Swaps in a minibinder against a bacterial NifU domain protein

The target was the bacterial NIF system FeS cluster assembly NifU C-terminal domain-containing protein.

Target sequence: MSDKKNTKKDVSIEEKIKKALEKVRPSLQADGGDVEFVSWDEKSGQVKVSLTGMCLHCPMSAITLEQGIAVEVKNAVPEVKSVVLG

Starting 72-residue minibinder: SEEREEREYEIMREMVEEFRRIVKEKRKNLKEAKKEVMEVARKYLERLPHVSADSFERFVERIFIILVKENQ

Here is the predicted structure of the unmutated complex.
């Protein structure tokens, strides 16, 4: 595989969201969980993510999403209005 | 049941708001912040009889790490 190309590029909002999620992943992976980007809707400001390694409909995962993941994403990417499971 | 899980969610949300205050107030002494967070967590666990103590402790540790990063 060739080396990476070092090019200047226009970082999309979606790429900023993915970078914010990467910052949270180590905290989730420490106890067997993970988060993946699903979609970004620019008109609504909604990000959809999927969670793995934890129950999807239990209170602890809901809090992790709302109080951990969503806070990090909104702080890093002001265009994001909400983060939900998708 | 969904009613039980909604009640547990609200209890946990209340708890995390208290954690956030502790971490913000003690941001320069994270060892003391963690000690207080764990003490608060133990009190809240009494209100969560269907939640596994082991999974709850891991959850609390994860939230603490996230909140610390928020305040740096």

Every structure and binding outcome described here was computed rather than measured.

The F59Q mutant's predicted affinity decreased relative to the starting design, which served as the parent until a mutant bettered it. Binder Phe59, in helix 3, had rested against target Met60 and Ile63, and with glutamine the binder could not be placed reliably. A polar amide was probably a poor substitute for an aromatic ring against these hydrophobic side chains.

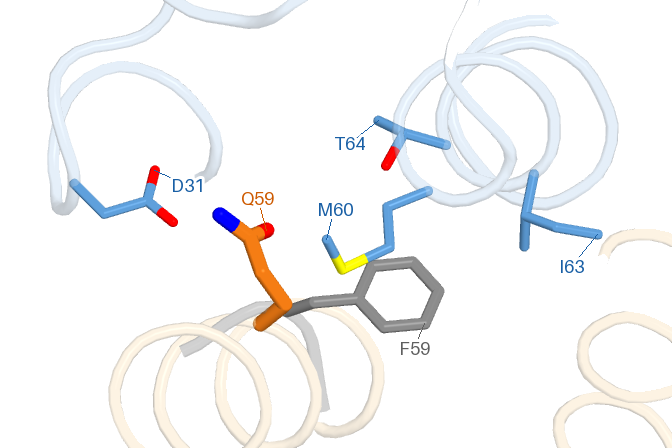
F59Q overlaid on the parent's pose, with the old side chain gray, the new one orange, and target Asp31, Met60, Ile63 and Thr64 blue. The close-ups each come from a single predicted structure, whose polar contacts are dashed; some don't hold up in repeat predictions, and the text doesn't count them.

With E70V installed, the binder was predicted to be about equivalent, and the parent stayed. In helix 3, Glu70 had touched target Val71, whereas valine touched target Glu72. New packing appeared elsewhere, including binder Arg58 on target Asp31 and binder Ile65 on target Ser27, but brought no net benefit.

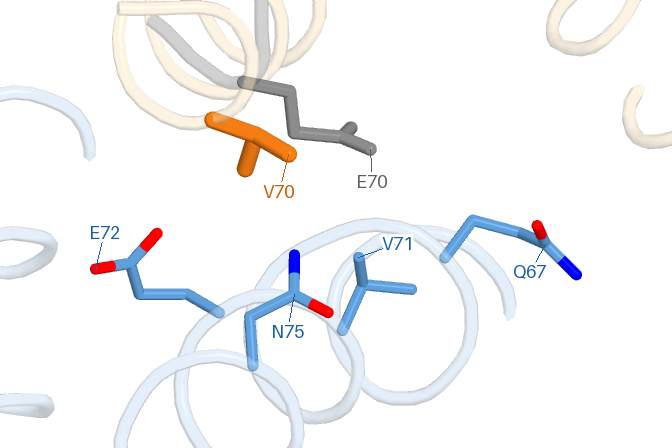
E70V beside target Gln67, Val71, Glu72 and Asn75.

E5P, compared with the parent, produced looser predicted binding and was dropped. Glu5 in binder helix 1 had lain against target Pro59, and the mutant's placement was uncertain. Proline lacks a backbone amide hydrogen and may have distorted the start of the helix.

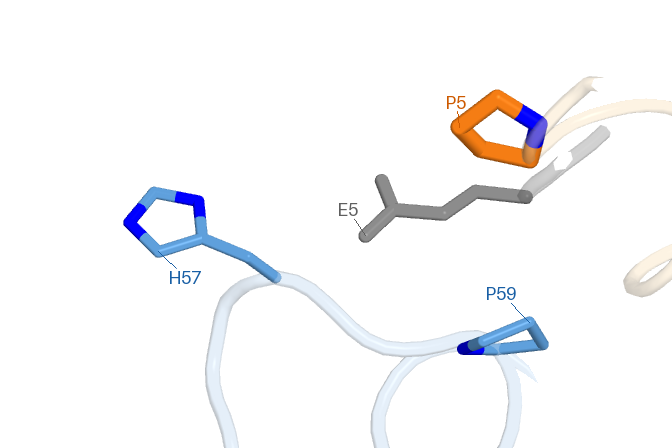
E5P beside target His57 and Pro59.

The binder was next modified through R13W and I66T, and its predicted affinity fell sharply. Arg13 in helix 1 had only grazed target Ile63 and Gln67, while Ile66 in helix 3 had covered target Gly68. No dependable complex emerged. Tryptophan may have crowded the interface, or threonine covered the glycine poorly; neither was kept.

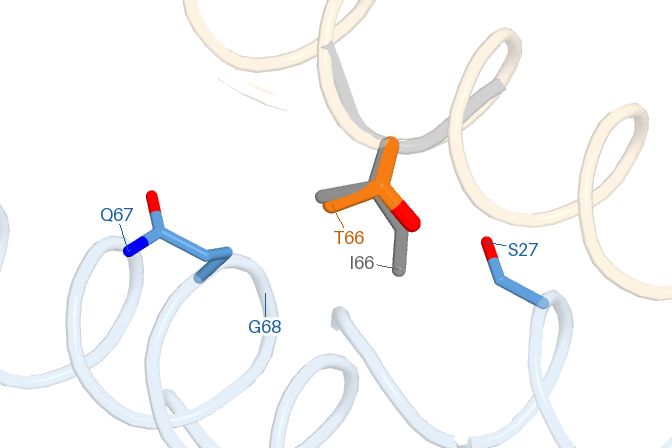
I66T overlaid on the parent's pose, near target Ser27, Gln67 and Gly68.

The F56T, R62W and I66Q mutant's modelled affinity decreased greatly, and it was discarded. Within binder helix 3, Arg62 had formed a salt bridge to target Asp31 and a hydrogen bond to target Thr64, Ile66 had met target Gly68, and Phe56 had brushed target Met60. The mutant had no reliable bound position. Losing charge pairing and hydrophobic surface together could explain this, though no swap was isolated.

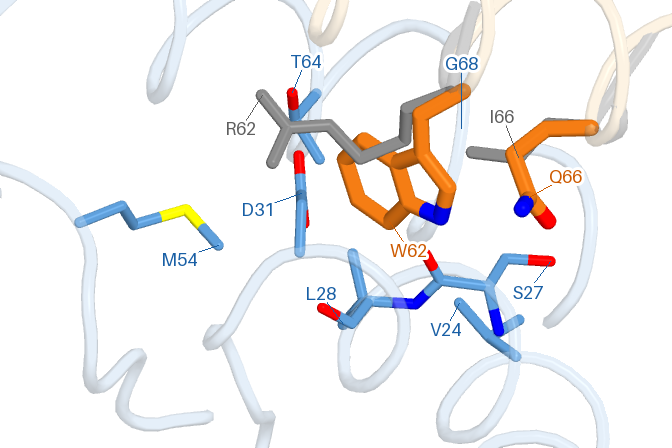
R62W and I66Q overlaid on the parent's pose, near target Leu28, Asp31, Thr64 and Gly68.

With F59D installed, the binder was predicted to be inferior, so Phe59 stayed. The ring that had contacted target Met60 and Ile63 was gone, and placement was again uncertain. Aspartate is costly to bury, and together with the glutamine result this suggested a need for a nonpolar side chain.

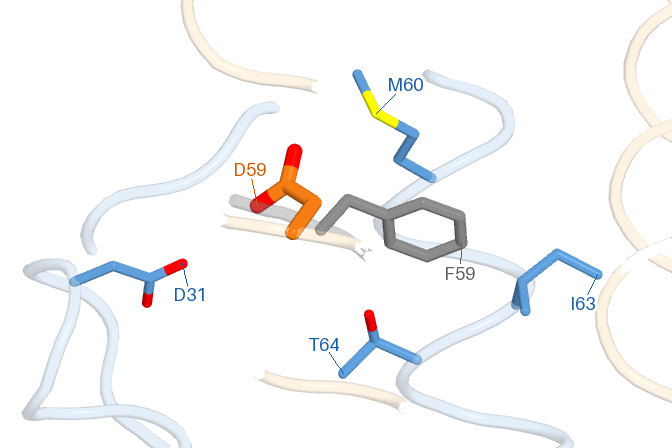
F59D overlaid on the parent's pose, near target Asp31, Met60, Ile63 and Thr64.

I63S and I66S together produced looser computed binding than the parent and were dropped. In helix 3, binder Ile63 had lightly touched the target's own Ile63 and Thr64, and binder Ile66 had sat on target Gly68. The mutant could not be positioned with confidence, plausibly because small polar serines left this helix face underfilled.

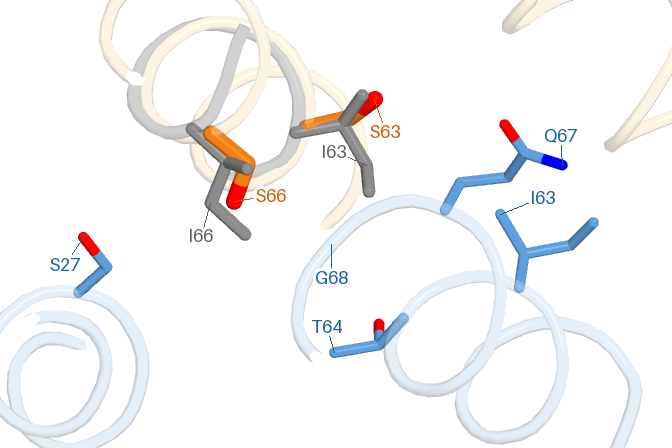
I66S and I63S overlaid on the parent's pose, near target Ser27, Ile63, Thr64 and Gly68.

The binder was modified through E17M and E61L, and its predicted affinity rose, making this mutant the parent. Neither position, in helices 1 and 3 respectively, held a steady target contact before or after. Elsewhere, binder Tyr9 gained packing on target Glu66, and binder Arg20 moved its hydrogen bond to the backbone of target Gln67. The benefit was presumably indirect, and the contacts did not reveal which swap mattered.

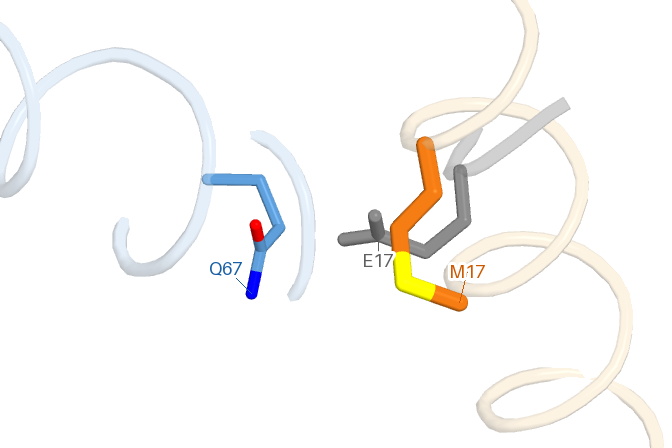
E17M shown with target Gln67.

The K69Y mutant's predicted affinity was roughly maintained, and the swap was not adopted. Lys69 in binder helix 3 had hydrogen-bonded to the backbone of target Lys23, while tyrosine found no lasting partner. That bond apparently contributed little.

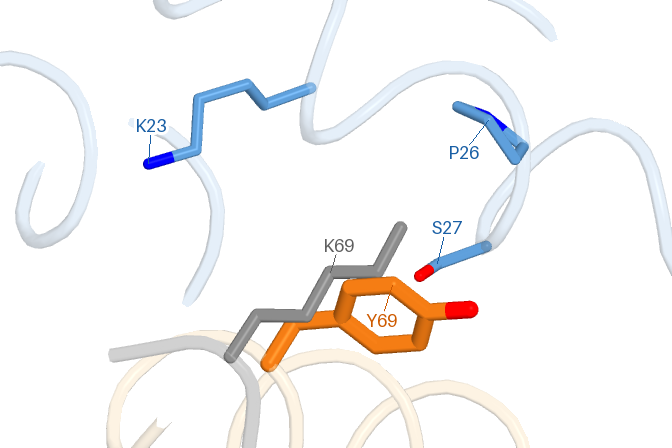
K69Y beside target Lys23, Pro26 and Ser27.

With E5Y installed, the binder was predicted to be superior and became the parent. Glutamate at this helix 1 position had contacted only target Pro59, whereas tyrosine lay against both Cys58 and Pro59 of the target. Aromatic rings stack well on proline, and the broader nonpolar contact likely explained the gain.

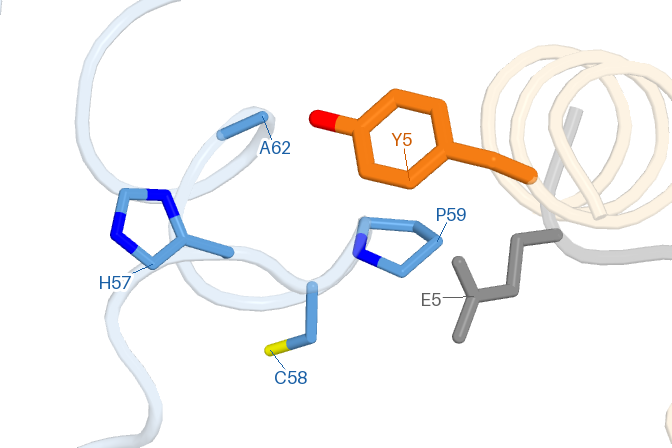
E5Y beside target His57, Cys58, Pro59 and Ala62.

Y5L and F59E, compared with this parent, produced far looser predicted binding and were discarded. They removed the binder's rings from target Cys58 and Pro59 and from target Met60 and Ile63, leaving no trustworthy complex. The result fitted the earlier polar replacements of binder Phe59, but leucine's share could not be separated.

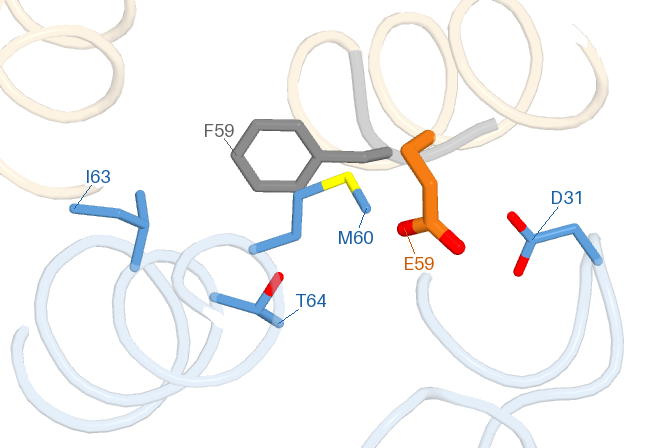
F59E overlaid on the parent's pose, near target Asp31, Met60, Ile63 and Thr64.

When the binder was modified through R20S, its computed affinity fell steeply, so arginine stayed. Arg20 had reached from helix 1 to hydrogen-bond with the backbone of target Gln67. Serine made no persistent contact, probably being too short, and added packing of binder Glu70 on target Val71 did not compensate.

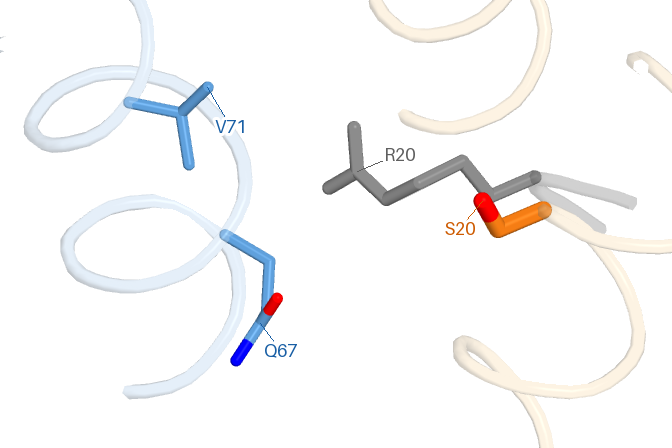
R20S beside target Gln67 and Val71.

The R13L mutant's predicted affinity increased, and the swap was carried forward. In the parent, Arg13 of helix 1 had leaned on target Ile63; leucine kept that contact and added target Gln67. A compact, uncharged side chain seemed to suit this spot. The bulkier tryptophan had been tried only alongside I66T, so its own effect remained unknown.

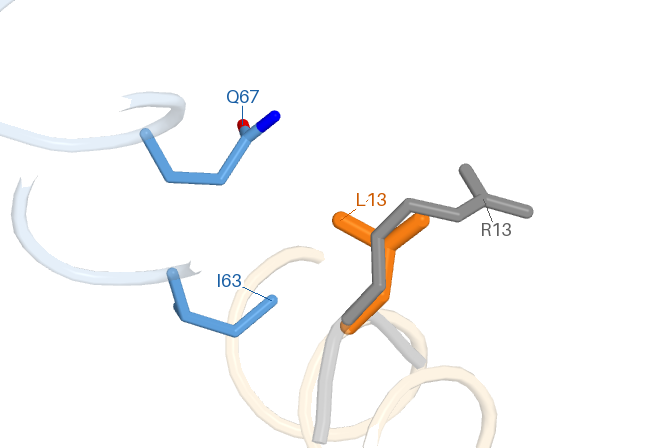
R13L beside target Ile63 and Gln67.

With Y9K and M12S installed in helix 1, the binder was predicted to be far inferior, and both were dropped. Tyr9 had packed against target Ala62, Ile63 and Glu66 and hydrogen-bonded to the last. Lysine touched target Pro59, Ala62 and Ile63 and formed a salt bridge with that glutamate. Binder Met12 had covered target Pro59 and Met60, whereas serine only skimmed target Met60 and Ile63. The new charge pair apparently could not repay the lost nonpolar bulk.

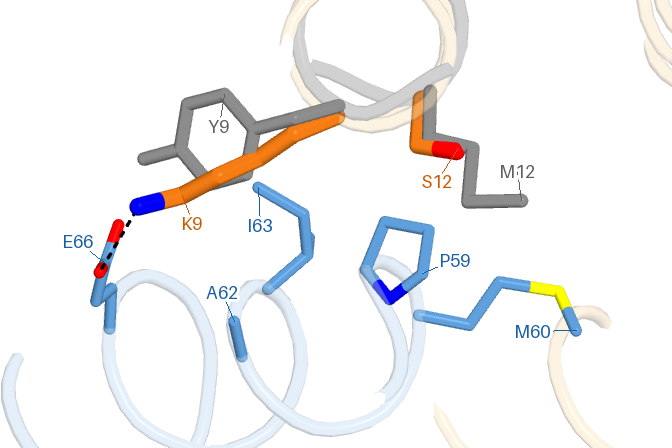
Y9K and M12S beside target Pro59, Met60, Ala62, Ile63 and Glu66.

E8M and E70R produced predicted binding about equivalent to the parent's and were not kept. Methionine in helix 1 touched target Pro59, as glutamate had. Binder Arg70 retained the contact with target Val71, added packing and a salt bridge with target Glu72, and hydrogen-bonded to the backbone of target Gln67. Binder Arg20 lost its bond to that backbone, so gains and losses may have cancelled.

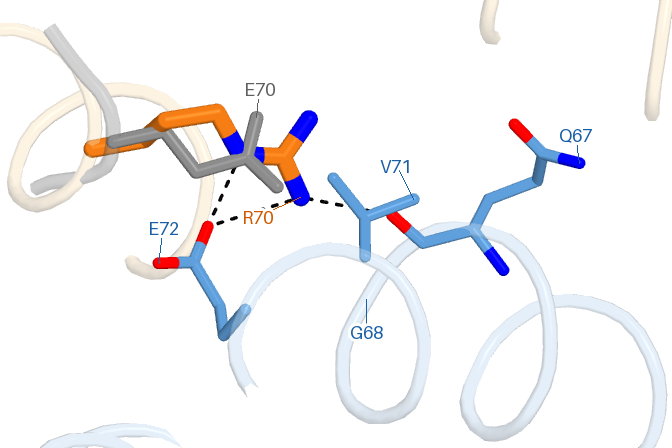
E70R beside target Gln67, Gly68, Val71 and Glu72.

The binder was modified through R62P, and its modelled affinity fell sharply, leaving the parent unchanged. Arg62 had lain along target Leu28, Met54 and Thr64 while pairing with target Asp31. Proline kept only the contact with target Leu28, and may also have kinked helix 3.

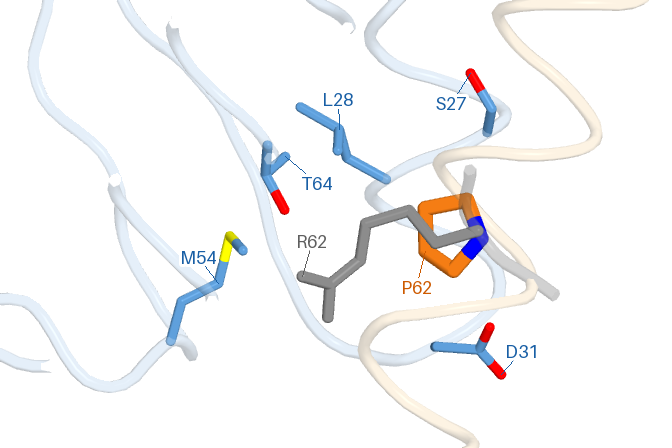
R62P beside target Leu28, Asp31, Met54 and Thr64.

The Y5N and E70K mutant's predicted affinity decreased greatly, and it was set aside. Binder Asn5 still touched target Pro59 but lost target Cys58, while binder Lys70 met target Val71 as glutamate had. Since position 70 had tolerated other swaps, loss of the tyrosine ring was the likelier cause, though it was not isolated.

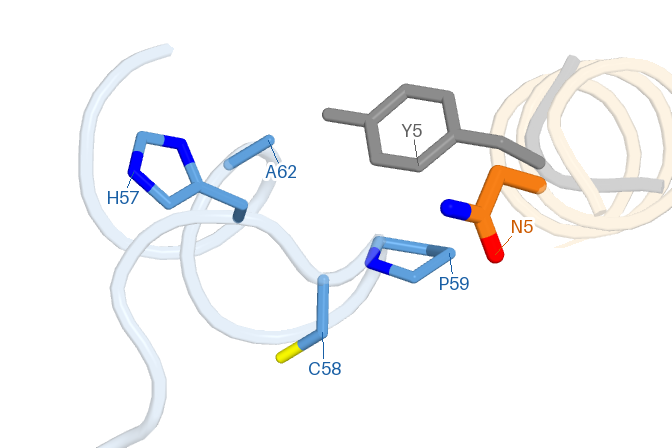
Y5N beside target His57, Cys58, Pro59 and Ala62.

With V16R and F56V installed, the binder was predicted to be much inferior, and neither was retained. Val16 in helix 1 had nestled against target Ile63 and Gln67, while Phe56 in helix 3 had scarcely reached target Met60. No convincing bound arrangement was found. Arginine may have been too large and charged for valine's space, or the smaller residue 56 may have loosened the binder's fold.

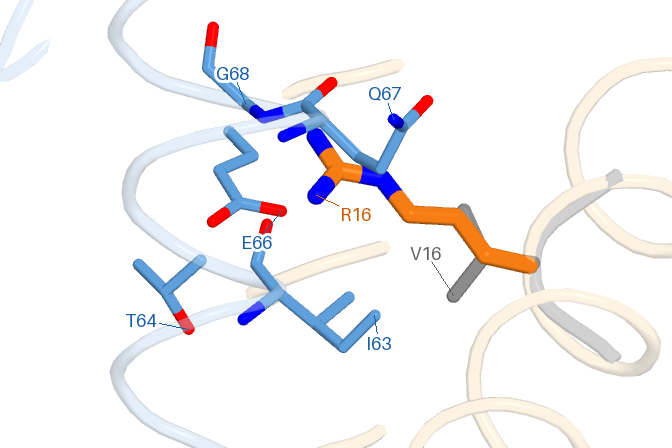
V16R overlaid on the parent's pose, near target Ile63, Thr64, Glu66 and Gln67.

M12L, E39R and I63M together produced tighter predicted binding than the parent and were all kept. Leu12 in helix 1 preserved methionine's packing on target Pro59 and Met60, and position 39 in helix 2 had no stable target contact either way. In helix 3, binder Met63 packed against target Gln67, where isoleucine had merely grazed target Thr64. Binder Tyr9 also gained contact with target Pro59 as binder Glu8 lost it. The reach of Met63 may have helped, but no single swap could be credited.

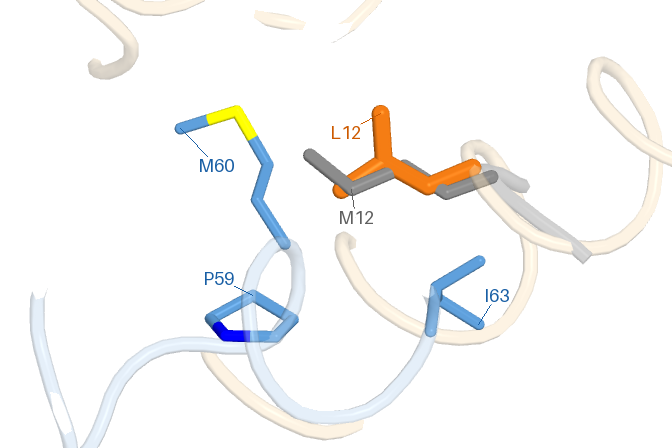
M12L beside target Pro59, Met60 and Ile63.

That mutant was the best design overall, carrying E5Y, M12L, R13L, E17M, E39R, E61L and I63M. Its predicted binding was far better than the starting design's, and its interface was modelled with confidence.

Final sequence: SEERYEREYEILLEMVMEFRRIVKEKRKNLKEAKKEVMRVARKYLERLPHVSADSFERFVLRMFIILVKENQ

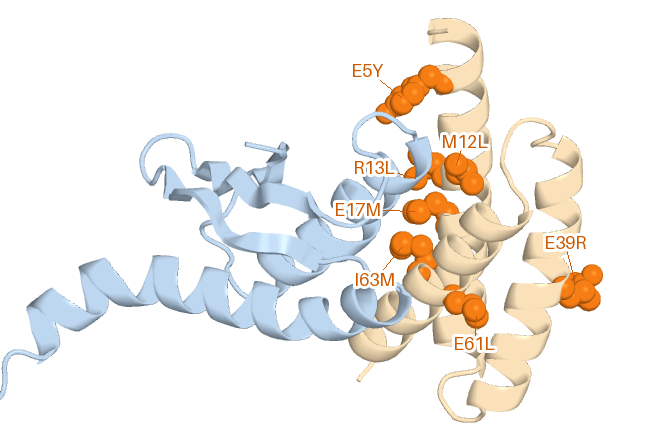
The whole final complex, with the target pale blue, the binder pale orange, and side chains that differ from the start as orange spheres.

Overall, the predictions favored a binder whose helices 1 and 3 covered target Pro59, Met60 and Ile63 with nonpolar side chains. On the binder, this meant aromatic rings at 5 and 59, a tyrosine at 9 that also hydrogen-bonded to target Glu66, and aliphatic residues at 12, 13 and 16. Hydrophobic binder Met63 and Ile66 extended the packing to target Gln67, Gly68 and Ser27. The evidence for binder positions 9, 12, 16, 63 and 66 came only from combined swaps.

The predictions also favored two binder arginines, Arg20 to reach the backbone of target Gln67 and Arg62 to pair with target Asp31. Binder positions 8, 69 and 70 appeared more forgiving. The changes to avoid, by these predictions, were shortening either arginine, putting proline in the contacting helices, and placing polar or charged residues on the hydrophobic face, especially in place of binder Phe59.